# Reading a nanobody interface with RelE

The starting design is a nanobody that sits with all three CDR loops against a largely helical face of RelE, the toxin of a bacterial addiction module.

Target sequence: MKGDEERPLRRLEFMGSSRKDLIAFPDEARQDVGYALFLAQQGARAPSAKILKGFGGGGVVEIVEDHDGDTYRCVYTVRLERAVYVLHAFKKKSKRGIETPKHDMDLIRSRLREAEEHDRAADL

Starting nanobody: QLQLVESGGGLVQAGGSMRLSCAASGTFYIYAMGWHRQAPGKQRELVAKIASKNIIYDDSVKGRFTISRDNTKNTVYLQMNSLKVEDTAVYYCAALGFNDPNRVYWGQGTQVTVSS

The two are predicted to dock like this:
């Protein structure tokens, strides 16, 4: 690793049950998400990671990995100072016309607030 | 606790081949593994890493070394062909897992010596 990549890796902080939920992914999906999170810790973004709209223009990113006809998602933060915060890991059923369920979006919003509070408290 | 056990090092003549193995023990949900090396008086440098479908090689070994992983055994391999004296180093296995995602785990290293 060179240049900016010579800095220490940013921490991963898992909000709520997000670590447990990620561990439960099928092995290939878990490994692909893990590498994308490793790139995030280095300040980079995997090709499978896209800005999640509705969260203020780029502070929240979603990793999308397909596996056996299902889609596995992992949502994390990129603008907080202390860590890359993993907010939610979940399976999105493979169907046309189905948006991310309101429950998952509400959970992401709630955990983002918790991550922001955690990040401010770490300054103290 | 994750333990990494390396094997396969030793003495080999230039132009020869050698295969390194690194077995991981414990329940750590490993998502990336790799090989680094350190020659005397040099900094440790990446040789190869593998995570799912993503494989990266240092330019100095590209085309000569092949990394592979057997997920059923939590084992990573480094096949080293067309070895050069410059490949002489201690080779270290490295791993990342979700049980302790903020720590890179290292093996103790295995010596590879390439003689002319």
């Amino acid at each position: 690793m060179k240049g900016d990549e010579e800095r220490p890796l940013r921490r991963l902080e898992f909000m709520g049950s997000s670590r447990k939920d990620l561990i439960a992914f099928p092995d290939e999906a878990r490994q692909d998400v893990g590498y994308a999170l490793f790139l995030a810790q280095q300040g980079a973004r995997a090709p499978s990671a896209k800005i999640l709209k509705g969260f203020g223009g780029g502070g929240v990113v979603e990793i999308v990995e397909d596996h056996d006809g299902d889609t596995y998602r992992c949502v994390y933060t990129v603008r907080l100072e202390r860590a890359v915060y993993v907010l939610h890991a979940f399976k999105k059923k493979s169907k046309r016309g189905i948006e991310t369920p309101k429950h998952d979006m509400d959970l992401i919003r709630s955990r983002l607030r918790e991550a922001e509070e955690h990040d401010r408290a770490a300054d103290l | 606790q994750l333990q990494l056990v390396e094997s396969g090092g030793g003495l080999v003549q230039a132009g020869g081949s050698m295969r390194l193995s690194c077995a991981a023990s414990g329940t750590f949900y490993i998502y990336a593994m790799g090989w680094h090396r350190q020659a005397p008086g040099k900094q440790r440098e990446l040789v190869a890493k593998i995570a799912s479908k993503n494989i990266i090689y240092d330019d100095s070994v590209k085309g000569r070394f092949t990394i592979s992983r057997d997920n059923t055994k939590n084992t990573v391999y480094l096949q080293m062909n067309s070895l050069k004296v410059e490949d002489t180093a201690v080779y270290y296995c490295a791993a990342l897992g979700f049980n302790d995602p903020n720590r890179v785990y290292w093996g103790q290293g295995t010596q590879v010596t390439v003689s002319s």

Numbering runs sequentially along each chain and follows no antibody scheme. In CDR1, Y29 rests on target I23 and R30, and Y31 on target Q31 and G34. CDR2 gathers around target D32 and Y35. CDR3 sets F98 into a mostly nonpolar patch and reaches the target's L12 strand with P101 and N102. Nothing here was measured: every structure and change in binding is a model's prediction.

The start is our first baseline, and only an improved design replaces it.

## 1. Y31F/P101G

What does Y31F/P101G do? It is expected to reduce affinity. Binder F31 adds contacts with target Y35 and F38, but G101 trades packing on target L12 for a backbone hydrogen bond to Q41. Binder N102 also loses its bond to the L12 backbone, so glycine may loosen CDR3.

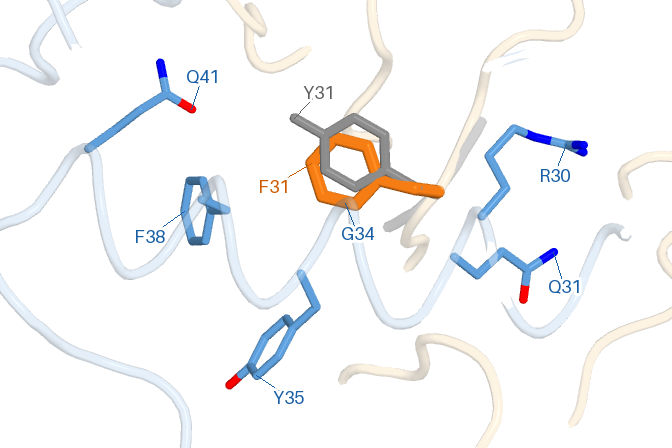
Y31F near target Q31, G34, Y35 and F38, with the old side chain gray, the new one orange and target residues blue. In every panel, a dashed line is a polar contact in that particular model; a bond that most other predictions lack is treated as absent in the text.

## 2. S52H/K53N/N102I

How does S52H/K53N/N102I fare? Affinity is expected to fall sharply. The replaced residues supplied a hydrogen bond and a salt bridge to target D32, plus the bond to the target's L12 backbone. No reliable pose emerges, perhaps because two anchoring sites change at once.

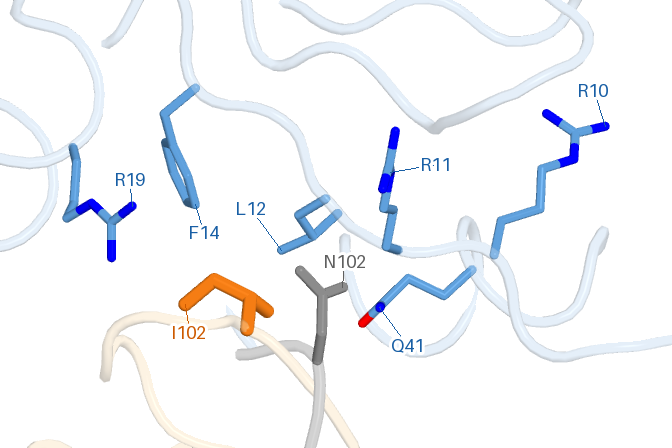
N102I beside target R11, L12 and Q41.

## 3. K53N/F98Y/N102I

And K53N/F98Y/N102I? This too is expected to reduce affinity greatly, and the binder's placement is uncertain. Keeping S52 is not enough. Binder F98 lay against target F14, L22, R30 and G34, where a hydroxyl could be costly to bury, but its share of the loss is unknown.

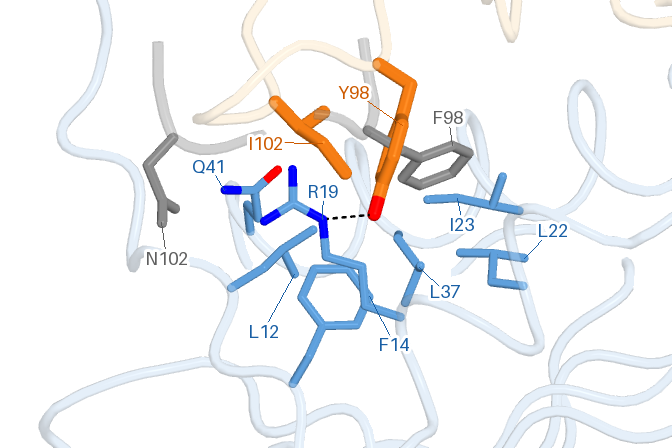
F98Y and N102I among target L12, F14, L22 and L37.

## 4. Y29F/N54R

What follows from Y29F/N54R? The pair is expected to reduce affinity. Binder F29 still touches target I23 and R30, while R54 keeps its packing on target Y35 and adds a hydrogen bond. These contacts do not explain the decline.

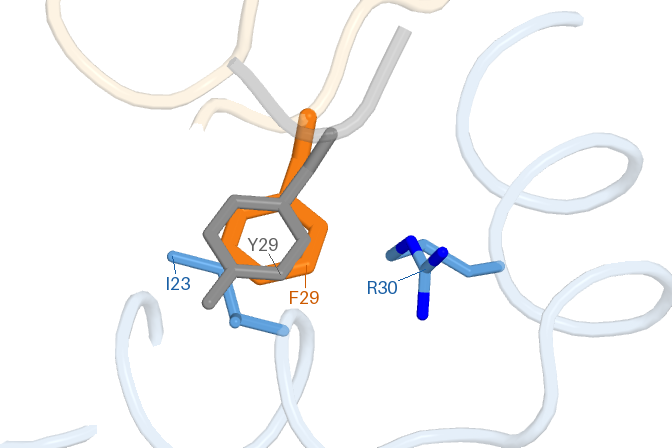
Y29F next to target I23 and R30.

## 5. N102Y

What about N102Y alone? A large reduction in affinity is expected, with no dependable pose. Asparagine packed on target R11 and bonded to the L12 backbone. A bulky ring probably cannot reproduce that short amide's geometry.

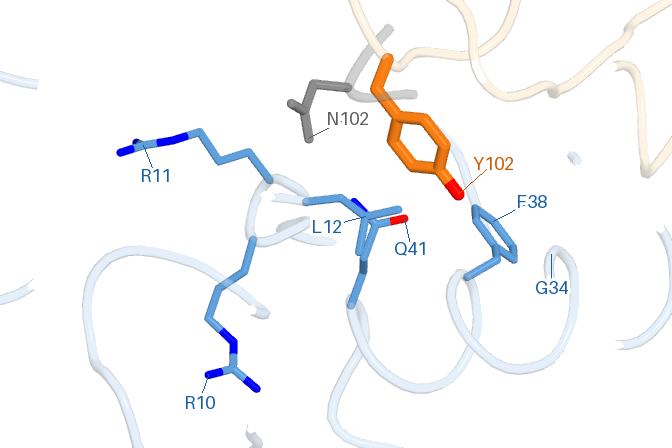
N102Y with target R11, L12, F38 and Q41.

## 6. K53N/P101I

Which way does K53N/P101I go? It is expected to reduce affinity. Binder I101 reaches target F14 as well as L12, but N53 gives up the salt bridge to target D32 and finds no lasting partner. The extra packing may not repay the lost charge pair.

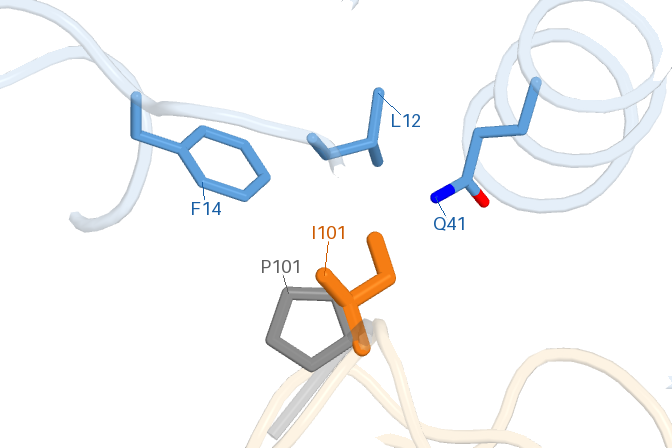
P101I near target L12, F14 and Q41.

## 7. K53M/N54L/N102R

Where does K53M/N54L/N102R lead? Reduced affinity is expected, and the nanobody docks differently. Its M53 now meets target R113 and E117, its L54 meets H118, and its R102 pairs with E81, close to the like-charged R82. Losing polar anchors plausibly releases it from the original site.

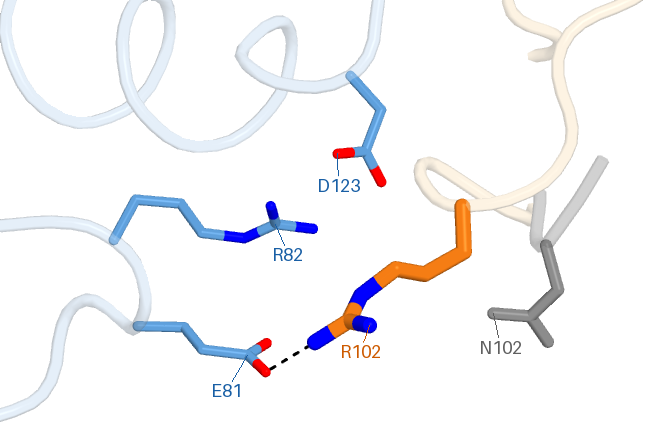
N102R near target E81 and R82, with the old binder laid onto the new pose.

## 8. L96G/P101T/N102R

How does CDR3 take L96G/P101T/N102R? These edits are expected to reduce affinity severely. The original residues packed on target F38, L12 and R11, respectively, and their replacements cannot be placed with confidence. Glycine removes a nonpolar side chain and threonine relaxes the backbone, though losing N102 might suffice.

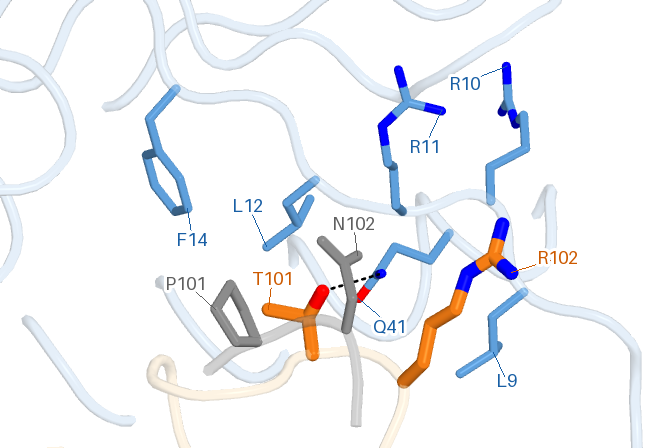
P101T and N102R alongside target R11, L12 and F14.

## 9. I56D

What happens with I56D in CDR2? It is expected to enhance affinity, and becomes the baseline. Isoleucine only grazed target Y35, and aspartate holds no steady contact. The pose shifts, however: binder Y31 leaves target Q31 for F38 and a hydrogen bond to Q41, and binder A32 also meets F38. The benefit may therefore be indirect.

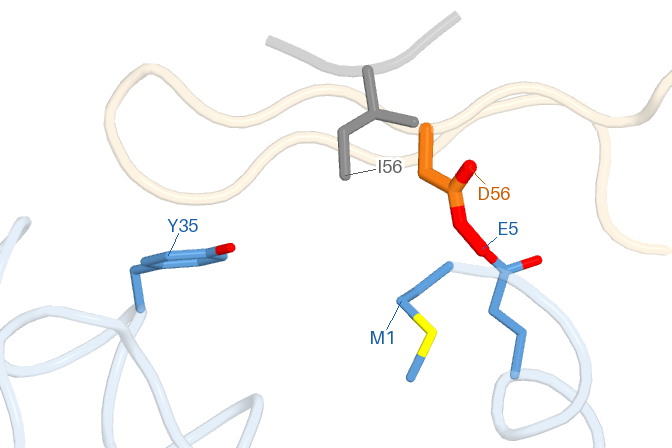
I56D with target M1, E5 and Y35.

## 10. A32L/D56E

What does A32L/D56E bring? Affinity is expected to rise, and both edits carry forward. As the pose shifts again, binder L32 spans target Y35 and F38, where alanine touched only F38, and E56 hydrogen-bonds to Y35. Longer side chains seem to reach these rings better, although neither edit can be credited separately.

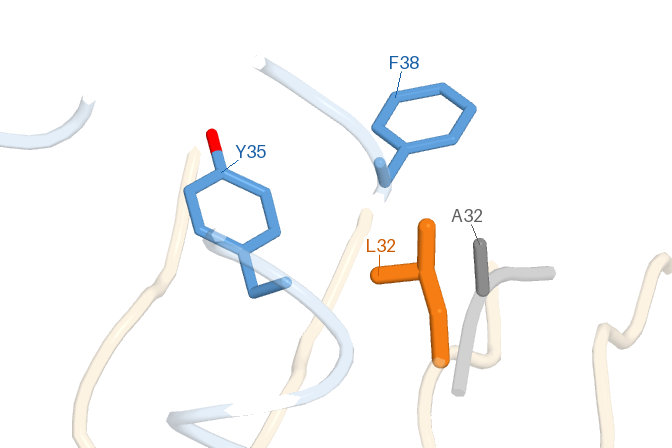
A32L beside target Y35 and F38.

## 11. N102P

How does this baseline respond to N102P? The edit is expected to reduce affinity steeply. Proline only brushes target L12, losing the backbone hydrogen bond and the packing on R11. It has no hydrogen bond donor, which likely matters beside a strand. Binder F98 and P101 also slip off target F14.

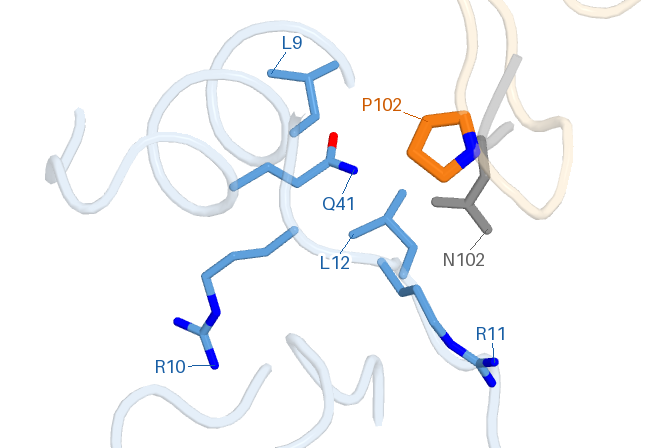
N102P near target R11, L12 and Q41.

## 12. S52F/N54V/N102Q

What should we expect of S52F/N54V/N102Q? Predicted affinity is much reduced. Binder F52 and V54 cannot make their predecessors' side-chain hydrogen bonds to target D32, although F52 bonds through its backbone. Binder Q102 keeps an amide and still touches target R11, yet misses the L12 backbone, suggesting that length matters too.

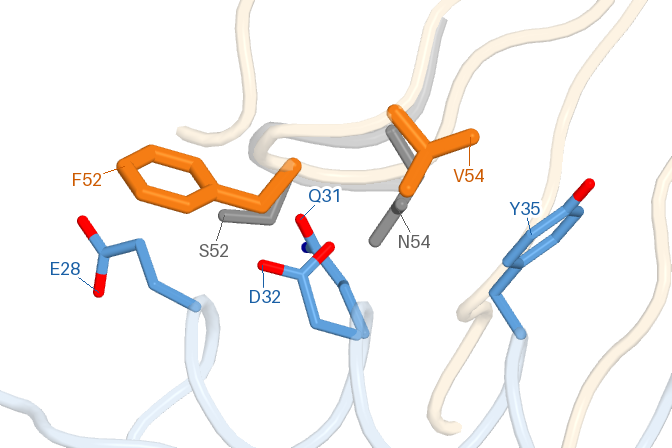
S52F and N54V with target E28, Q31, D32 and Y35.

## 13. Y31N/L96M/F98W

What comes of Y31N/L96M/F98W? Affinity is expected to stay about level, so the baseline stands. Binder N31 exchanges packing on target Q31 for a hydrogen bond to R30, and M96 stays on target F38. Binder W98 occupies much the same patch as phenylalanine, gaining target V33 and losing I23. The edits may each be tolerated, or their effects may cancel.

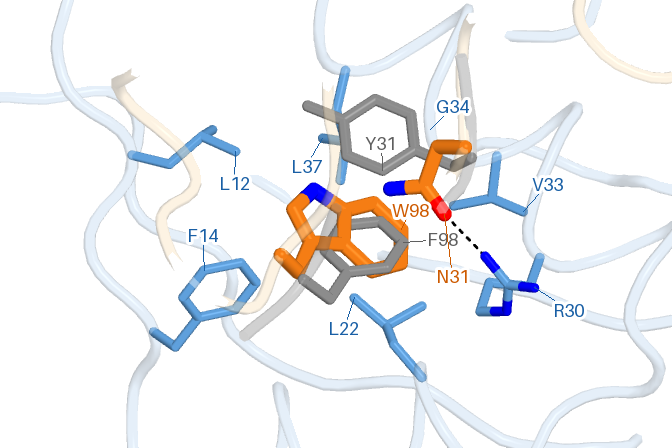
F98W and Y31N among target F14, L22, R30, V33 and G34.

## 14. Y29N

What is the effect of Y29N? Little change in affinity is expected, and the baseline remains. Asparagine keeps the contact with target I23 while losing R30, so a ring appears dispensable here.

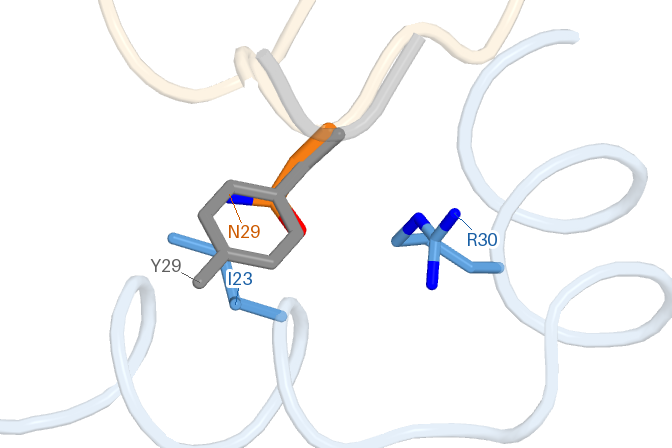
Y29N beside target I23 and R30.

## 15. L32Y/K53R

How about L32Y/K53R? Together they are expected to reduce affinity. Binder Y32 retains target F38 but loses Y35. In the baseline, binder K53 bridges both target D32 and E65, whereas R53 pairs only with D32. Preserving a charge need not preserve its geometry, though either edit could be responsible.

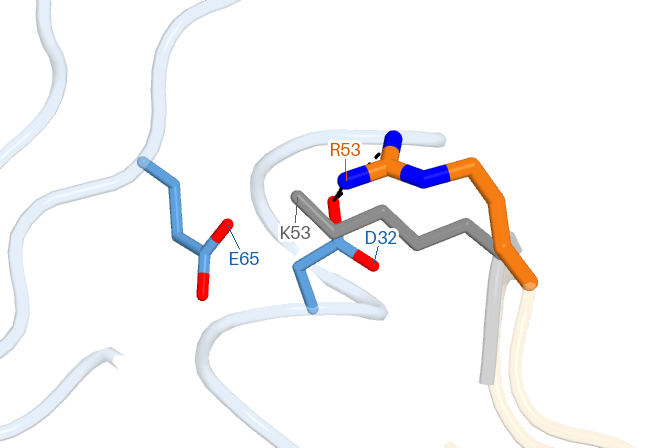
K53R with target D32 and E65.

## 16. Y29N/I30E/E56D

Where does Y29N/I30E/E56D leave us? It is expected to enhance affinity, and all three edits are kept. Binder I30 hardly met the target, but E30 makes a salt bridge and a backbone hydrogen bond with target R30. Binder D56 both bonds to and packs on target Y35, which L32 releases, while N29 keeps target I23 and R30. The new charge pair is a plausible cause, but no design isolates it.

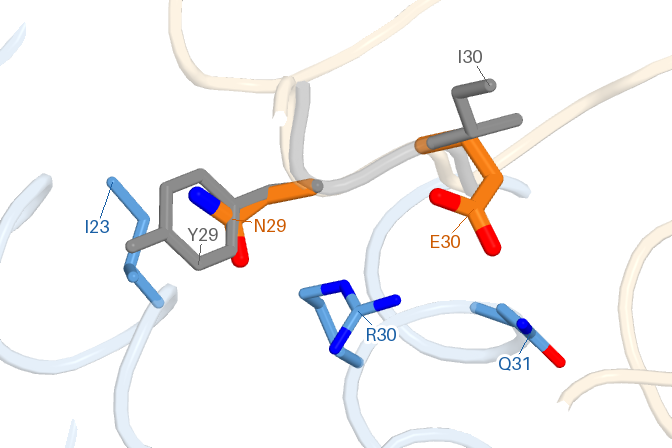
Y29N and I30E near target I23, R30 and Q31.

## What RelE wants from a binder

Design 16 is the best overall, with predicted affinity far above that of the start, from which it differs by Y29N/I30E/A32L/I56D.

Final sequence: QLQLVESGGGLVQAGGSMRLSCAASGTFNEYLMGWHRQAPGKQRELVAKIASKNIDYDDSVKGRFTISRDNTKNTVYLQMNSLKVEDTAVYYCAALGFNDPNRVYWGQGTQVTVSS

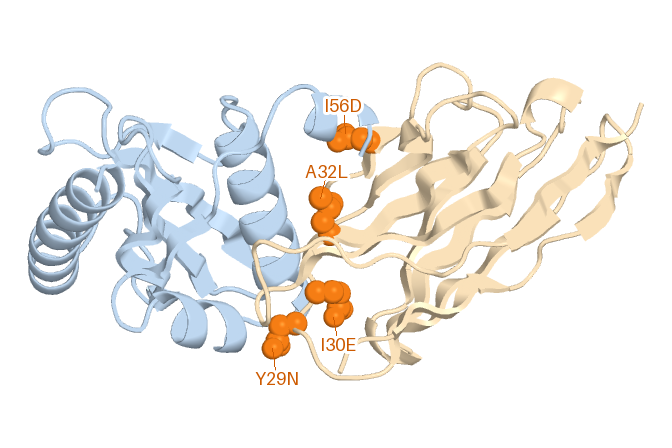
The final complex, with the target pale blue, the binder pale orange and side chains that differ from the start as orange spheres.

In CDR3, the predictions favor asparagine at 102, bonded to the target's L12 backbone; every design replacing it fares worse. They also favor a large aromatic at 98, against target F14, L22 and L37, with a nonpolar side chain at 96 for target F38 and proline retained at 101.

In CDR2, they favor small polar S52 and N54 around target D32, lysine at 53 between target D32 and E65, and an acidic residue at 56 near target Y35. In CDR1, the favored combinations put glutamate at 30 opposite target R30 and leucine at 32 on target F38, while 29 accepts tyrosine or asparagine.

Beyond protecting N102, the predictions argue against removing the charge at 53, making 52 and 54 hydrophobic, or putting glycine at 96 or 101, though these warnings all rest on combined edits.